# Fitting a nanobody to the loops of a DUF779 protein

A site made largely of loops poses a mixed chemical problem. Its exposed backbone groups and acidic side chains need polar partners once water is displaced, while its aromatic rings and leucines are best covered by nonpolar surface. The target here, a DUF779 domain-containing protein, presented all of these side by side to a nanobody (VHH) of 116 residues.

Target sequence: MMVDKVTATEATLELIEFLKKKHGNELMFHQSGGCCDNSAANCYLSGELTIGPGDEYLGAIGGCPFYMSKSQYEYWKHTQLIIDVIDGHGGTFSLEGPEGKAFHTRSRVFTDEELAELSSAKN

Starting nanobody: EVQLVESGGGLVQPGRSLTLSCAASGFISDTYMVGWYRQAPGKQRELVAAILRRRIDYADSVKGRFTISRDNAKNSIYLQMNSLRPEDTALYYCAAQDRTTREPYWGQGTQVTVSS

Here is the predicted structure of the unmutated complex.
Amino acid sequence: MMVDKVTATEATLELIEFLKKKHGNELMFHQSGGCCDNSAANCYLSGELTIGPGDEYLGAIGGCPFYMSKSQYEYWKHTQLIIDVIDGHGGTFSLEGPEGKAFHTRSRVFTDEELAELSSAKN
Amino acid sequence: EVQLVESGGGLVQPGRSLTLSCAASGFISDTYMVGWYRQAPGKQRELVAAILRRRIDYADSVKGRFTISRDNAKNSIYLQMNSLRPEDTALYYCAAQDRTTREPYWGQGTQVTVSS
């Protein structure tokens, strides 16, 4: 099957379910443009952030669509994003912050076989 | 571009009240996410209160004591802080972000010190 551009740990899926129960099922994610290791996947109610032509859809985690800016994705397209949870205060205006948690983006480099599959797939 | 300026901080005794104000340059419409954050020495910046499109969030530690509001006619965001405690001592920042901006605008902060 197709290679996923974004995945989530079990901890992330559990936190998403908690947030759905608290705030409703219509959540969305947008990867922050922050540099270095303070990367955050920000979680909002759908519609709180407008998705436009400059955004790339990477897939869904926990049934919630996940986006990143196209310009940022050009630098990261060789990696799979793995959304994890750490203790913290979350990104600005992100839903998990009041829970003392932060969605945290980890990554791994795709294998050559995975990159080949991504290149042959229609966008 | 939006510039945010906080005011109303100061030194107060425990149990007293303060109101913080955040004046915005440029119009901040109803579609802006707006809020207050605070940072105490040696700690990470944390949410205090936010007004989002369909919800208002408060940190658990301030629920029932603090109230966030906005006045679109005055282009301002407020934080009413009642029953202040020493642990509320921090630099308080105003933040605002419209639906299309990927990074929030931040003010420079106003100091609140709660001490006997």
């Amino acid at each position: 099957m197709m290679v996923d551009k974004v995945t989530a740990t079990e901890a992330t899926l559990e936190l998403i379910e908690f947030l759905k129960k608290k705030h409703g099922n219509e959540l969305m994610f947008h990867q922050s443009g922050g540099c270095c290791d303070n990367s955050a996947a920000n979680c909002y109610l759908s519609g709180e952030l407008t998705i436009g032509p400059g955004d790339e859809y990477l897939g869904a985690i926990g049934g919630c669509p996940f986006y990143m800016s196209k310009s940022q994705y050009e630098y990261w397209k060789h990696t799979q994003l793995i959304i994890d949870v750490i203790d913290g205060h979350g990104g600005t205006f992100s839903l998990e912050g009041p829970e003392g948690k932060a969605f945290h983006t980890r990554s791994r480099v795709f294998t050559d076989e995975e990159l080949a599959e991504l290149s042959s797939a229609k966008n | 571009e939006v510039q945010l300026v906080e005011s109303g901080g100061g030194l107060v005794q425990p149990g007293r009240s303060l109101t913080l104000s955040c004046a915005a340059s440029g119009f901040i419409s109803d579609t802006y996410m707006v809020g207050w954050y605070r940072q105490a020495p040696g700690k990470q910046r944390e949410l205090v209160a936010a007004i989002l499109r369909r919800r208002i969030d408060y940190a658990d530690s301030v629920k029932g004591r603090f109230t966030i509001s906005r006045d679109n006619a005055k282009n301002s965001i407020y934080l009413q802080m009642n029953s202040l405690r020493p642990e509320d001592t921090a630099l308080y920042y105003c933040a605002a972000q419209d639906r299309t901006t990927r990074e929030p605008y931040w003010g420079q902060g106003t100091q609140v010190t709660v001490s006997s």

Residues are numbered sequentially along each chain, not by an antibody scheme, and every replacement was in the nanobody. All structures and outcomes were computed rather than measured, with each change judged from its predicted interface. Each variant was built on and compared with the reference, meaning the best design up to that point.

1. Ala50Tyr + Arg102Pro. Ala50, in the second binding loop (CDR2), lay against target Phe93. Arg102, in CDR3, touched target Leu49, hydrogen-bonded to target His30 and the Thr50 backbone, and formed a salt bridge with target Asp55. The variant scored level with the reference and was not kept. Pro102 retained only packing on target His30, while Tyr50 additionally reached target Pro98, so gains may have offset losses.

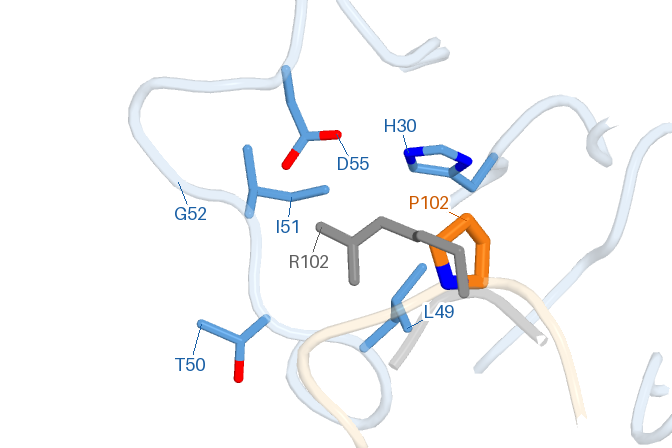
Arg102Pro beside target His30, Leu49, Thr50 and Asp55, with the old side chain gray, the new one orange and target residues blue. Each close-up shows one of several predicted models, with close polar atoms joined by dashes; a bond that most other predictions lack is treated as absent in the text.

2. Met33Ile. Met33, in CDR1, rested on the rings of target Tyr44 and Phe93. The predicted effect was strongly negative. No reliable pose emerged, leaving no new contacts to interpret. Branched isoleucine may have fitted this particular version of the interface less easily than flexible methionine.

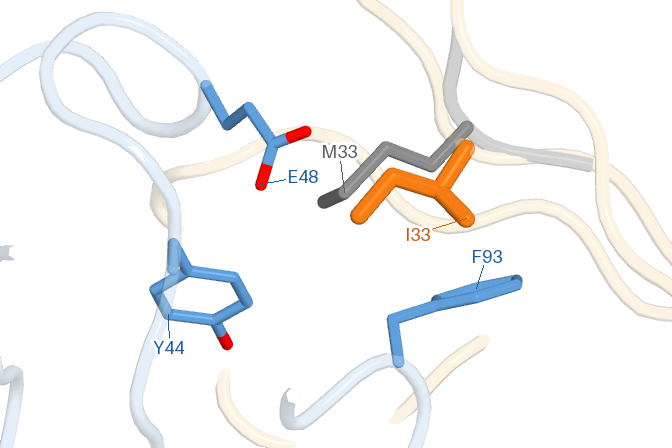
Met33Ile, superimposed on the reference pose, with target Tyr44, Glu48 and Phe93.

3. Arg102His + Pro104Asp. In CDR3, Arg102 spanned target His30, Leu49, Thr50 and Asp55, and Pro104 leaned on target Thr92. The calculation favored the pair, which became the reference. His102 gave up the salt bridge but still packed against target His30 and Leu49 and bonded to the Thr50 backbone. Asp104 added a hydrogen bond to target Thr92, a natural partner for a carboxylate, and the nanobody's framework Gln44 gained one to target His89. Neither replacement could be credited alone.

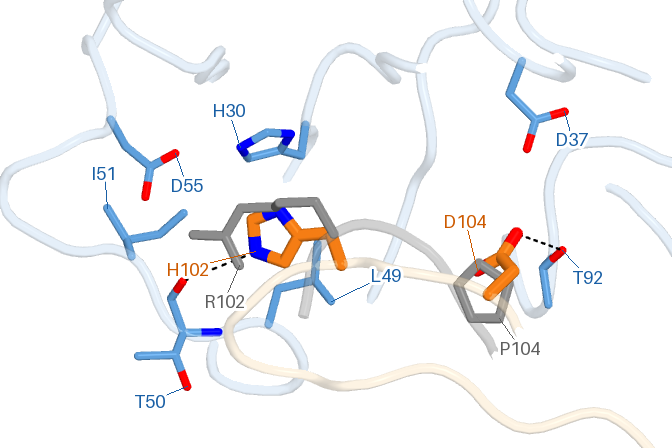
Arg102His + Pro104Asp among target His30, Leu49, Thr50, Asp55 and Thr92.

4. Arg54Tyr + Asp104Gly. Arg54, in CDR2, touched target Leu45 and bonded to the Ser46 backbone, while Asp104 bonded to target Thr92. The prediction hardly moved, and the reference stayed. Tyr54 lay along target Leu45, Gly47 and Glu48, and Gly104 made no lasting contact. Either both hydrogen bonds were dispensable or the ring's packing made up for them.

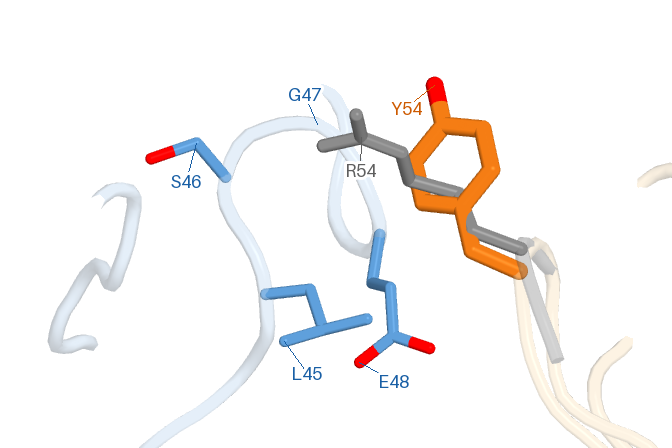
Arg54Tyr next to target Leu45, Ser46, Gly47 and Glu48.

5. Leu52Thr. Leu52, in CDR2, was among the nonpolar side chains covering target Phe93. This variant scored above the reference and replaced it. Thr52 packed against target Glu48 and hydrogen-bonded to it, and the nanobody's Arg55 gained a bond to the target's Phe93 backbone. A small side chain with a hydroxyl probably suited the acidic neighbor better and may have left Arg55 room to settle.

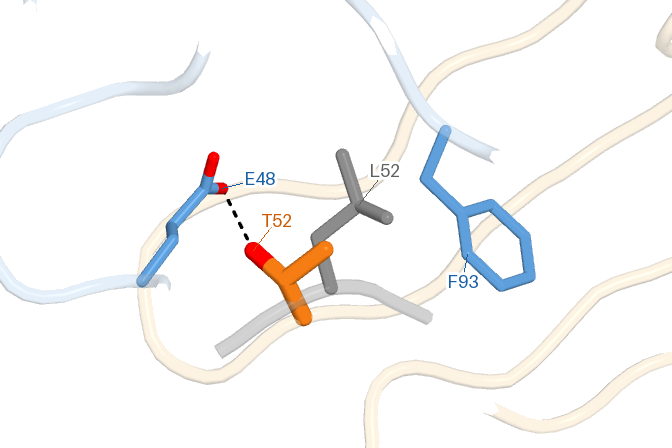
Leu52Thr with target Glu48 and Phe93.

6. Ala96Leu + Asp104Ser. Ala96, in CDR3, only grazed target Phe93, whereas Asp104 held its hydrogen bond to target Thr92. The predicted effect was neutral, so neither was adopted. Both new side chains stayed at the fringe of contact. The extra bulk at 96 apparently found nothing to cover, and the bond at 104 again looked optional.

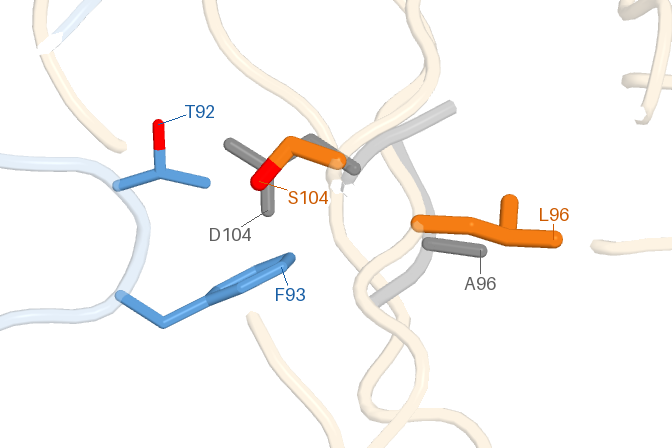
Ala96Leu + Asp104Ser near target Thr92 and Phe93.

7. Met33Ile. In the current reference, Met33 touched target Tyr44, Glu48, Leu49 and Phe93. The variant scored about the same, and methionine was retained. Ile33 kept only the aromatic partners, and the nanobody's Ala95 picked up target Phe93. The contrast with variant 2 suggested that the intervening replacements had made the interface less dependent on position 33.

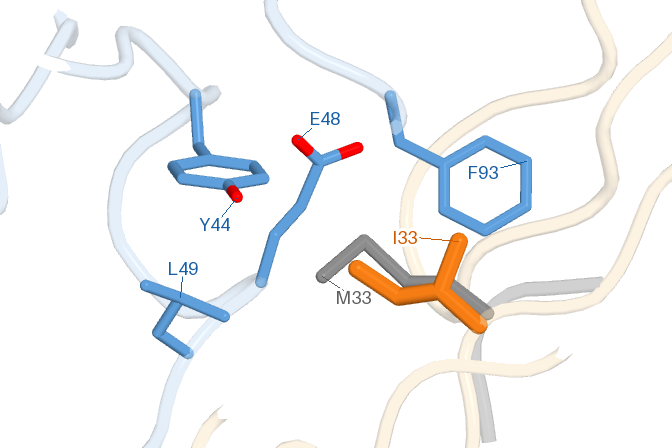
Met33Ile amid target Tyr44, Glu48, Leu49 and Phe93.

8. Arg55Ser. Arg55, in CDR2, packed against target Leu45, Glu48 and Leu95, formed a salt bridge with that glutamate and bonded to the target's Phe93 backbone. The replacement was expected to hurt and was dropped. Ser55 had no stable contact with the target. Serine presumably lacked both the reach and the positive charge that let arginine link these two target loops.

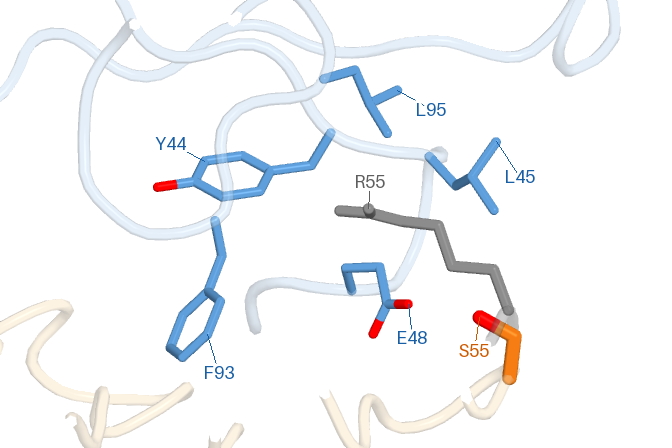
Arg55Ser with target Leu45, Glu48, Phe93 and Leu95.

9. His102Gly. His102 sat against target His30 and Leu49 and bonded to the Thr50 backbone. Glycine scored below the reference. It merely brushed target Leu49, and the nanobody's framework Tyr37 shifted from target Phe93 to Thr92. Removing the ring probably cost packing and may also have loosened CDR3.

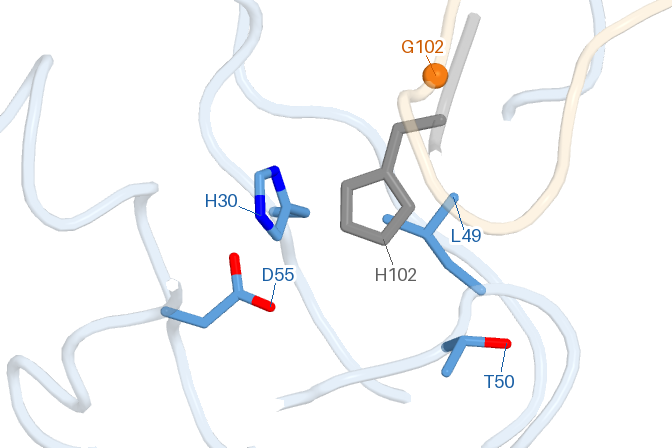
His102Gly beside target His30, Leu49, Thr50 and Asp55.

10. Thr31Ile + Met33Ser. Within CDR1, Thr31 had no persistent partner, while Met33 touched target Tyr44, Glu48, Leu49 and Phe93. The calculation was indifferent, and the reference stood. Ile31 found no partner either, and Ser33 kept only target Phe93. Much of methionine's packing therefore seemed expendable in this background.

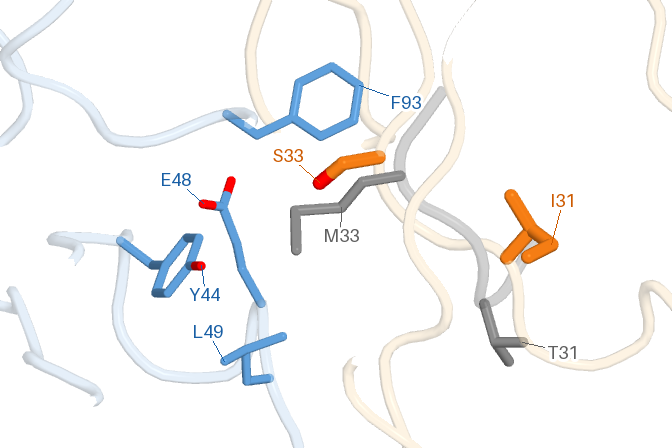
Thr31Ile + Met33Ser with target Tyr44, Glu48, Leu49 and Phe93.

11. Arg53Ser + Arg99Tyr. Arg53, in CDR2, only skimmed target Gly47. Arg99, in CDR3, touched target Glu48 and hydrogen-bonded to the target's Gly47 backbone and to Thr50, including a bond between the two main chains. Together the replacements were strongly disfavored. Ser53 scarcely reached target Glu48, and Tyr99 packed on it without any of the old hydrogen bonds. Their loss was the likelier cause, although the two changes were not separated.

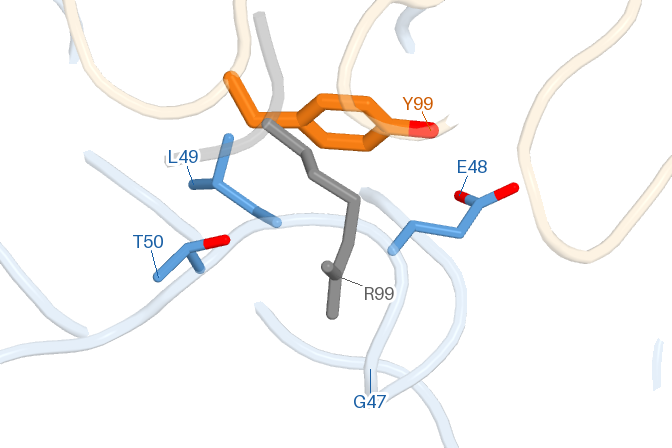
Arg99Tyr along target Gly47, Glu48, Leu49 and Thr50.

12. Gly35Arg + His102Tyr. Gly35, at the end of CDR1, made marginal contact with target Phe93, and His102 engaged target His30, Leu49 and Thr50. This variant fell far below the reference. It could not be placed on the target with confidence. Arginine may have crowded the space around target Phe93, but the larger ring at 102 could also have contributed.

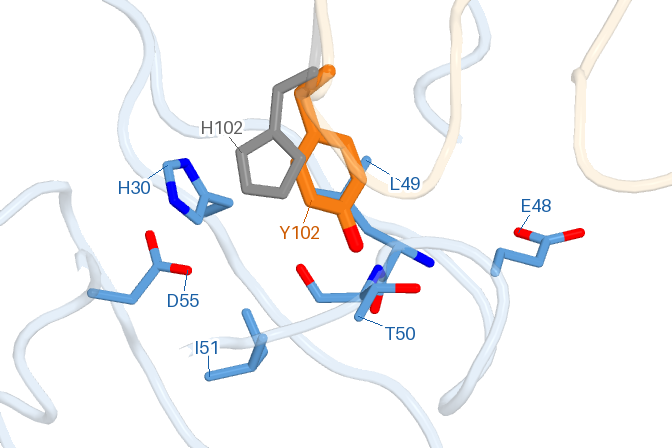
His102Tyr, superimposed on the reference pose, near target His30, Leu49, Thr50 and Asp55.

13. Val34Trp + Asp104Ser. Val34, in CDR1, hardly reached target Phe93, and Asp104 bonded to target Thr92. The pair was expected neither to help nor to hurt and was not carried forward. Trp34 and Ser104 made only glancing contact with those same partners. Since even tryptophan added nothing, the side chain at 34 probably pointed away from the interface.

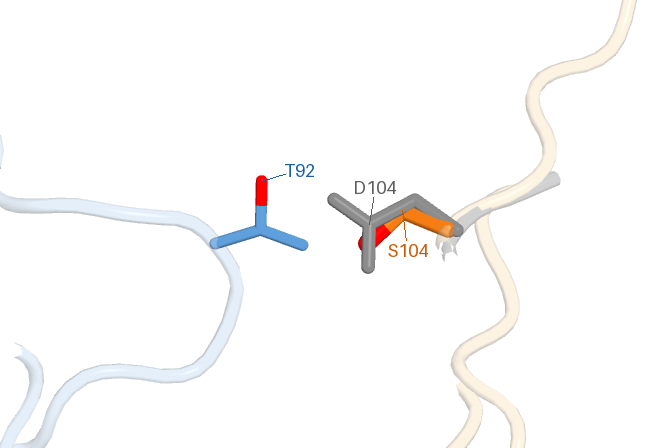
Asp104Ser beside target Thr92.

14. Met33Ile + Arg55Phe. Met33 lay against target Tyr44, Glu48, Leu49 and Phe93, while Arg55 linked target Glu48 to the Phe93 backbone and touched the nearby leucines. The predicted effect was negative. Ile33 lost target Leu49, and Phe55 kept only target Leu45. Because Met33Ile alone had been neutral on this reference, the likely culprit was phenylalanine, which offered bulk without charge or hydrogen bond donors.

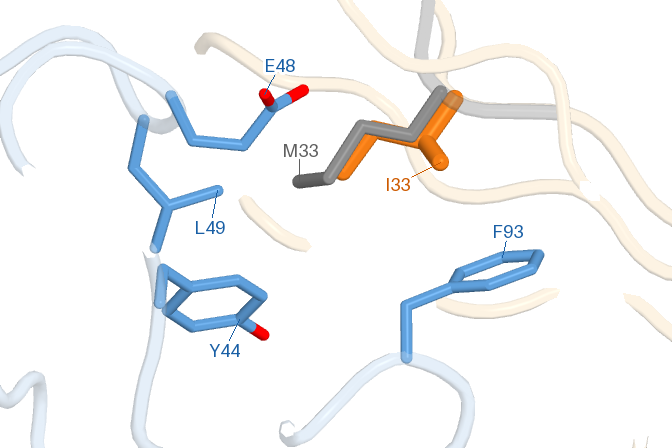
Met33Ile shown against target Tyr44, Glu48, Leu49 and Phe93.

15. Gly35Lys + Arg55Tyr. Gly35 sat just within reach of target Phe93, and Arg55 held the salt bridge to target Glu48. The calculation strongly disfavored the combination. No dependable pose was found. Losing Arg55 had already proved costly, but the size of this drop, like that in variant 12, suggested that a long, charged side chain fitted poorly at 35.

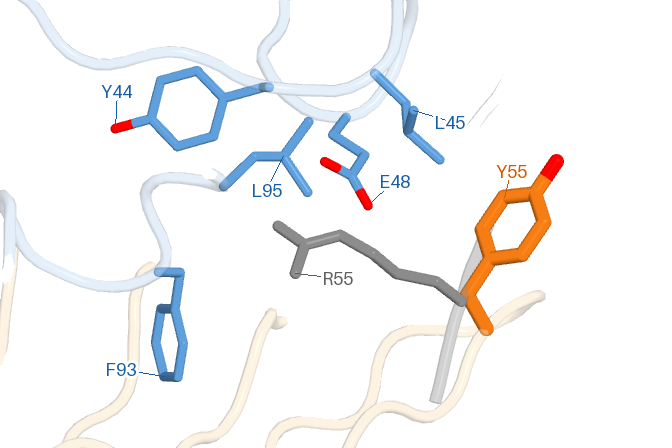
Arg55Tyr, superimposed on the reference pose, with target Leu45, Glu48, Phe93 and Leu95.

16. Arg54Val. Arg54 rested on target Leu45 and Glu48 and bonded to the Ser46 backbone. Valine scored on a par with the reference, which was kept. It packed against target Leu45, Gly47 and Glu48 without the hydrogen bond. Unlike its neighbor at 55, this position seemed to need only modest packing.

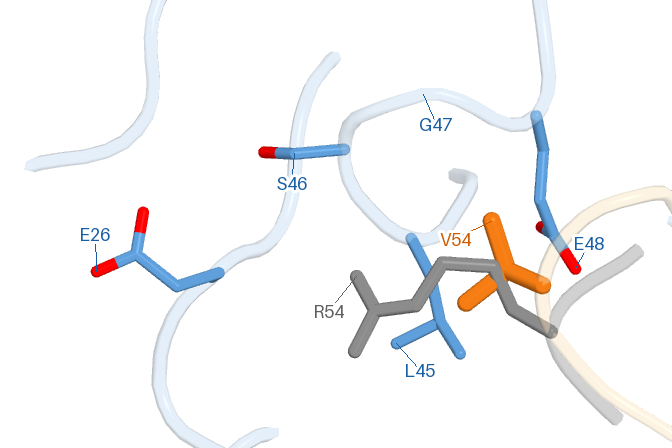
Arg54Val near target Leu45, Ser46, Gly47 and Glu48.

17. Met33Trp + Ala50Met. Both original residues touched target Phe93, and Met33 also reached target Tyr44, Glu48 and Leu49. The pair was expected to hurt badly. Both new side chains still met target Phe93, but the nanobody's Thr52 and Arg55 lost packing against target Glu48, and Arg55 also left target Leu45. Added bulk around the same ring may have pushed CDR2 out of place.

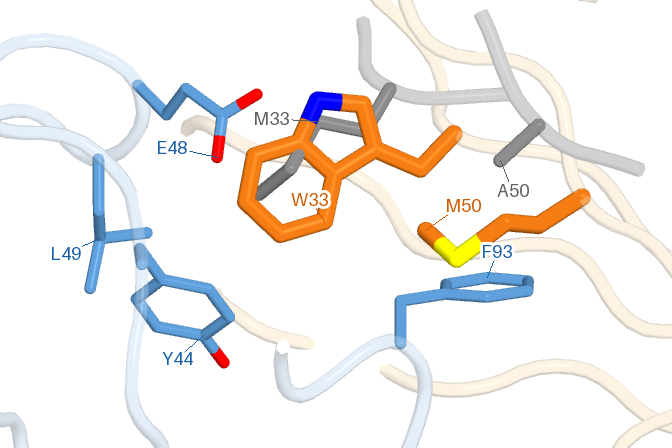
Met33Trp + Ala50Met with target Tyr44, Glu48, Leu49 and Phe93.

18. Tyr32Asn + Gln97Arg. Tyr32, in CDR1, had no regular contact with the target, and Gln97, in CDR3, lay against target Phe93. The predicted effect was positive, and both entered the reference. Arg97 kept that packing and hydrogen-bonded to target Tyr44, while Asn32 remained out of contact. Arginine's long stem and polar tip plausibly suited the two rings, though an indirect contribution from Asn32 could not be excluded.

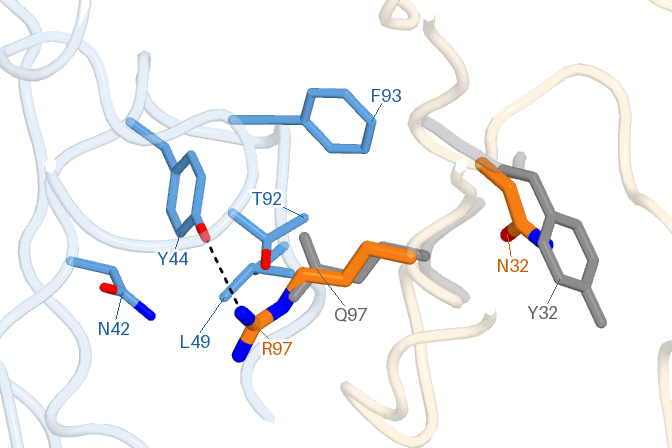
Tyr32Asn + Gln97Arg with target Asn42, Tyr44, Leu49, Thr92 and Phe93.

19. Arg55Ser + Arg99Leu. Arg55 joined target Glu48 to the Phe93 backbone, and Arg99 ran along the target loop from Gly47 to Thr50, bonding at both ends. The variant scored below the reference and was set aside. Ser55 only grazed target Glu48. Leu99 kept packing on that glutamate and the main-chain bond to target Thr50, but lost the other hydrogen bonds. Since Arg55Ser had been unfavorable alone, leucine's share of the loss remained uncertain.

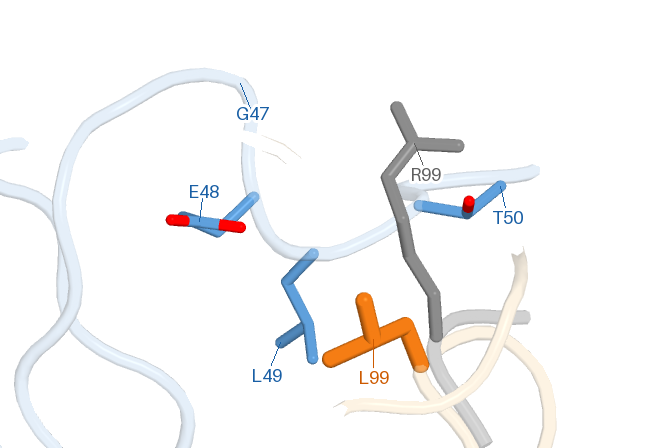
Arg99Leu along target Gly47, Glu48, Leu49 and Thr50.

The best design overall was variant 18, which carried Tyr32Asn + Leu52Thr + Gln97Arg + Arg102His + Pro104Asp. It scored far above the starting nanobody, and its interface was predicted with confidence.

Final nanobody: EVQLVESGGGLVQPGRSLTLSCAASGFISDTNMVGWYRQAPGKQRELVAAITRRRIDYADSVKGRFTISRDNAKNSIYLQMNSLRPEDTALYYCAARDRTTHEDYWGQGTQVTVSS

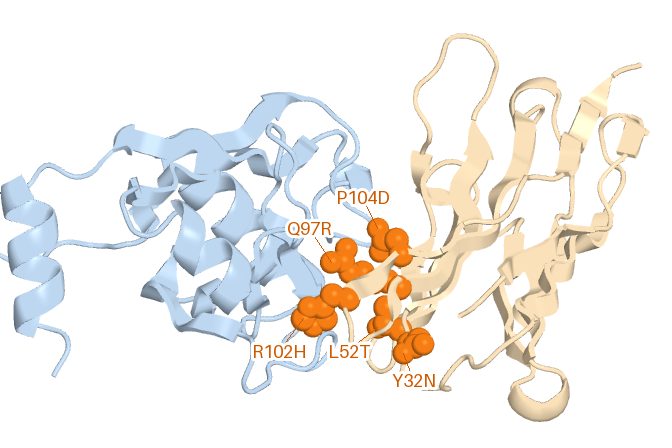
The whole final complex, with the target pale blue, the nanobody pale orange and side chains that differ from the start as orange spheres.

The predictions favored a binder that offered polar partners to the target loop from Leu45 to Thr50. A small hydroxyl side chain at nanobody position 52 and arginine at 55 both engaged target Glu48, and each was supported by a single replacement. Arg99 supplied hydrogen bonds along the same loop, though it was only replaced alongside other changes. Histidine at 102, against target His30 and Leu49, was preferred to glycine. Around target Phe93, the favored arrangement combined the nanobody's Met33, Tyr37 and Leu47 with small residues at 35 and 50, plus an Arg97 that also reached target Tyr44.

The calculation disfavored removing Arg55, as well as variants that replaced Arg99, put a long cationic side chain at 35 or enlarged 33 and 50 together. Nanobody positions 31, 34, 54, 96 and 104 appeared tolerant of the replacements tried, while isoleucine at 33 was tolerated only after the surrounding interface had changed.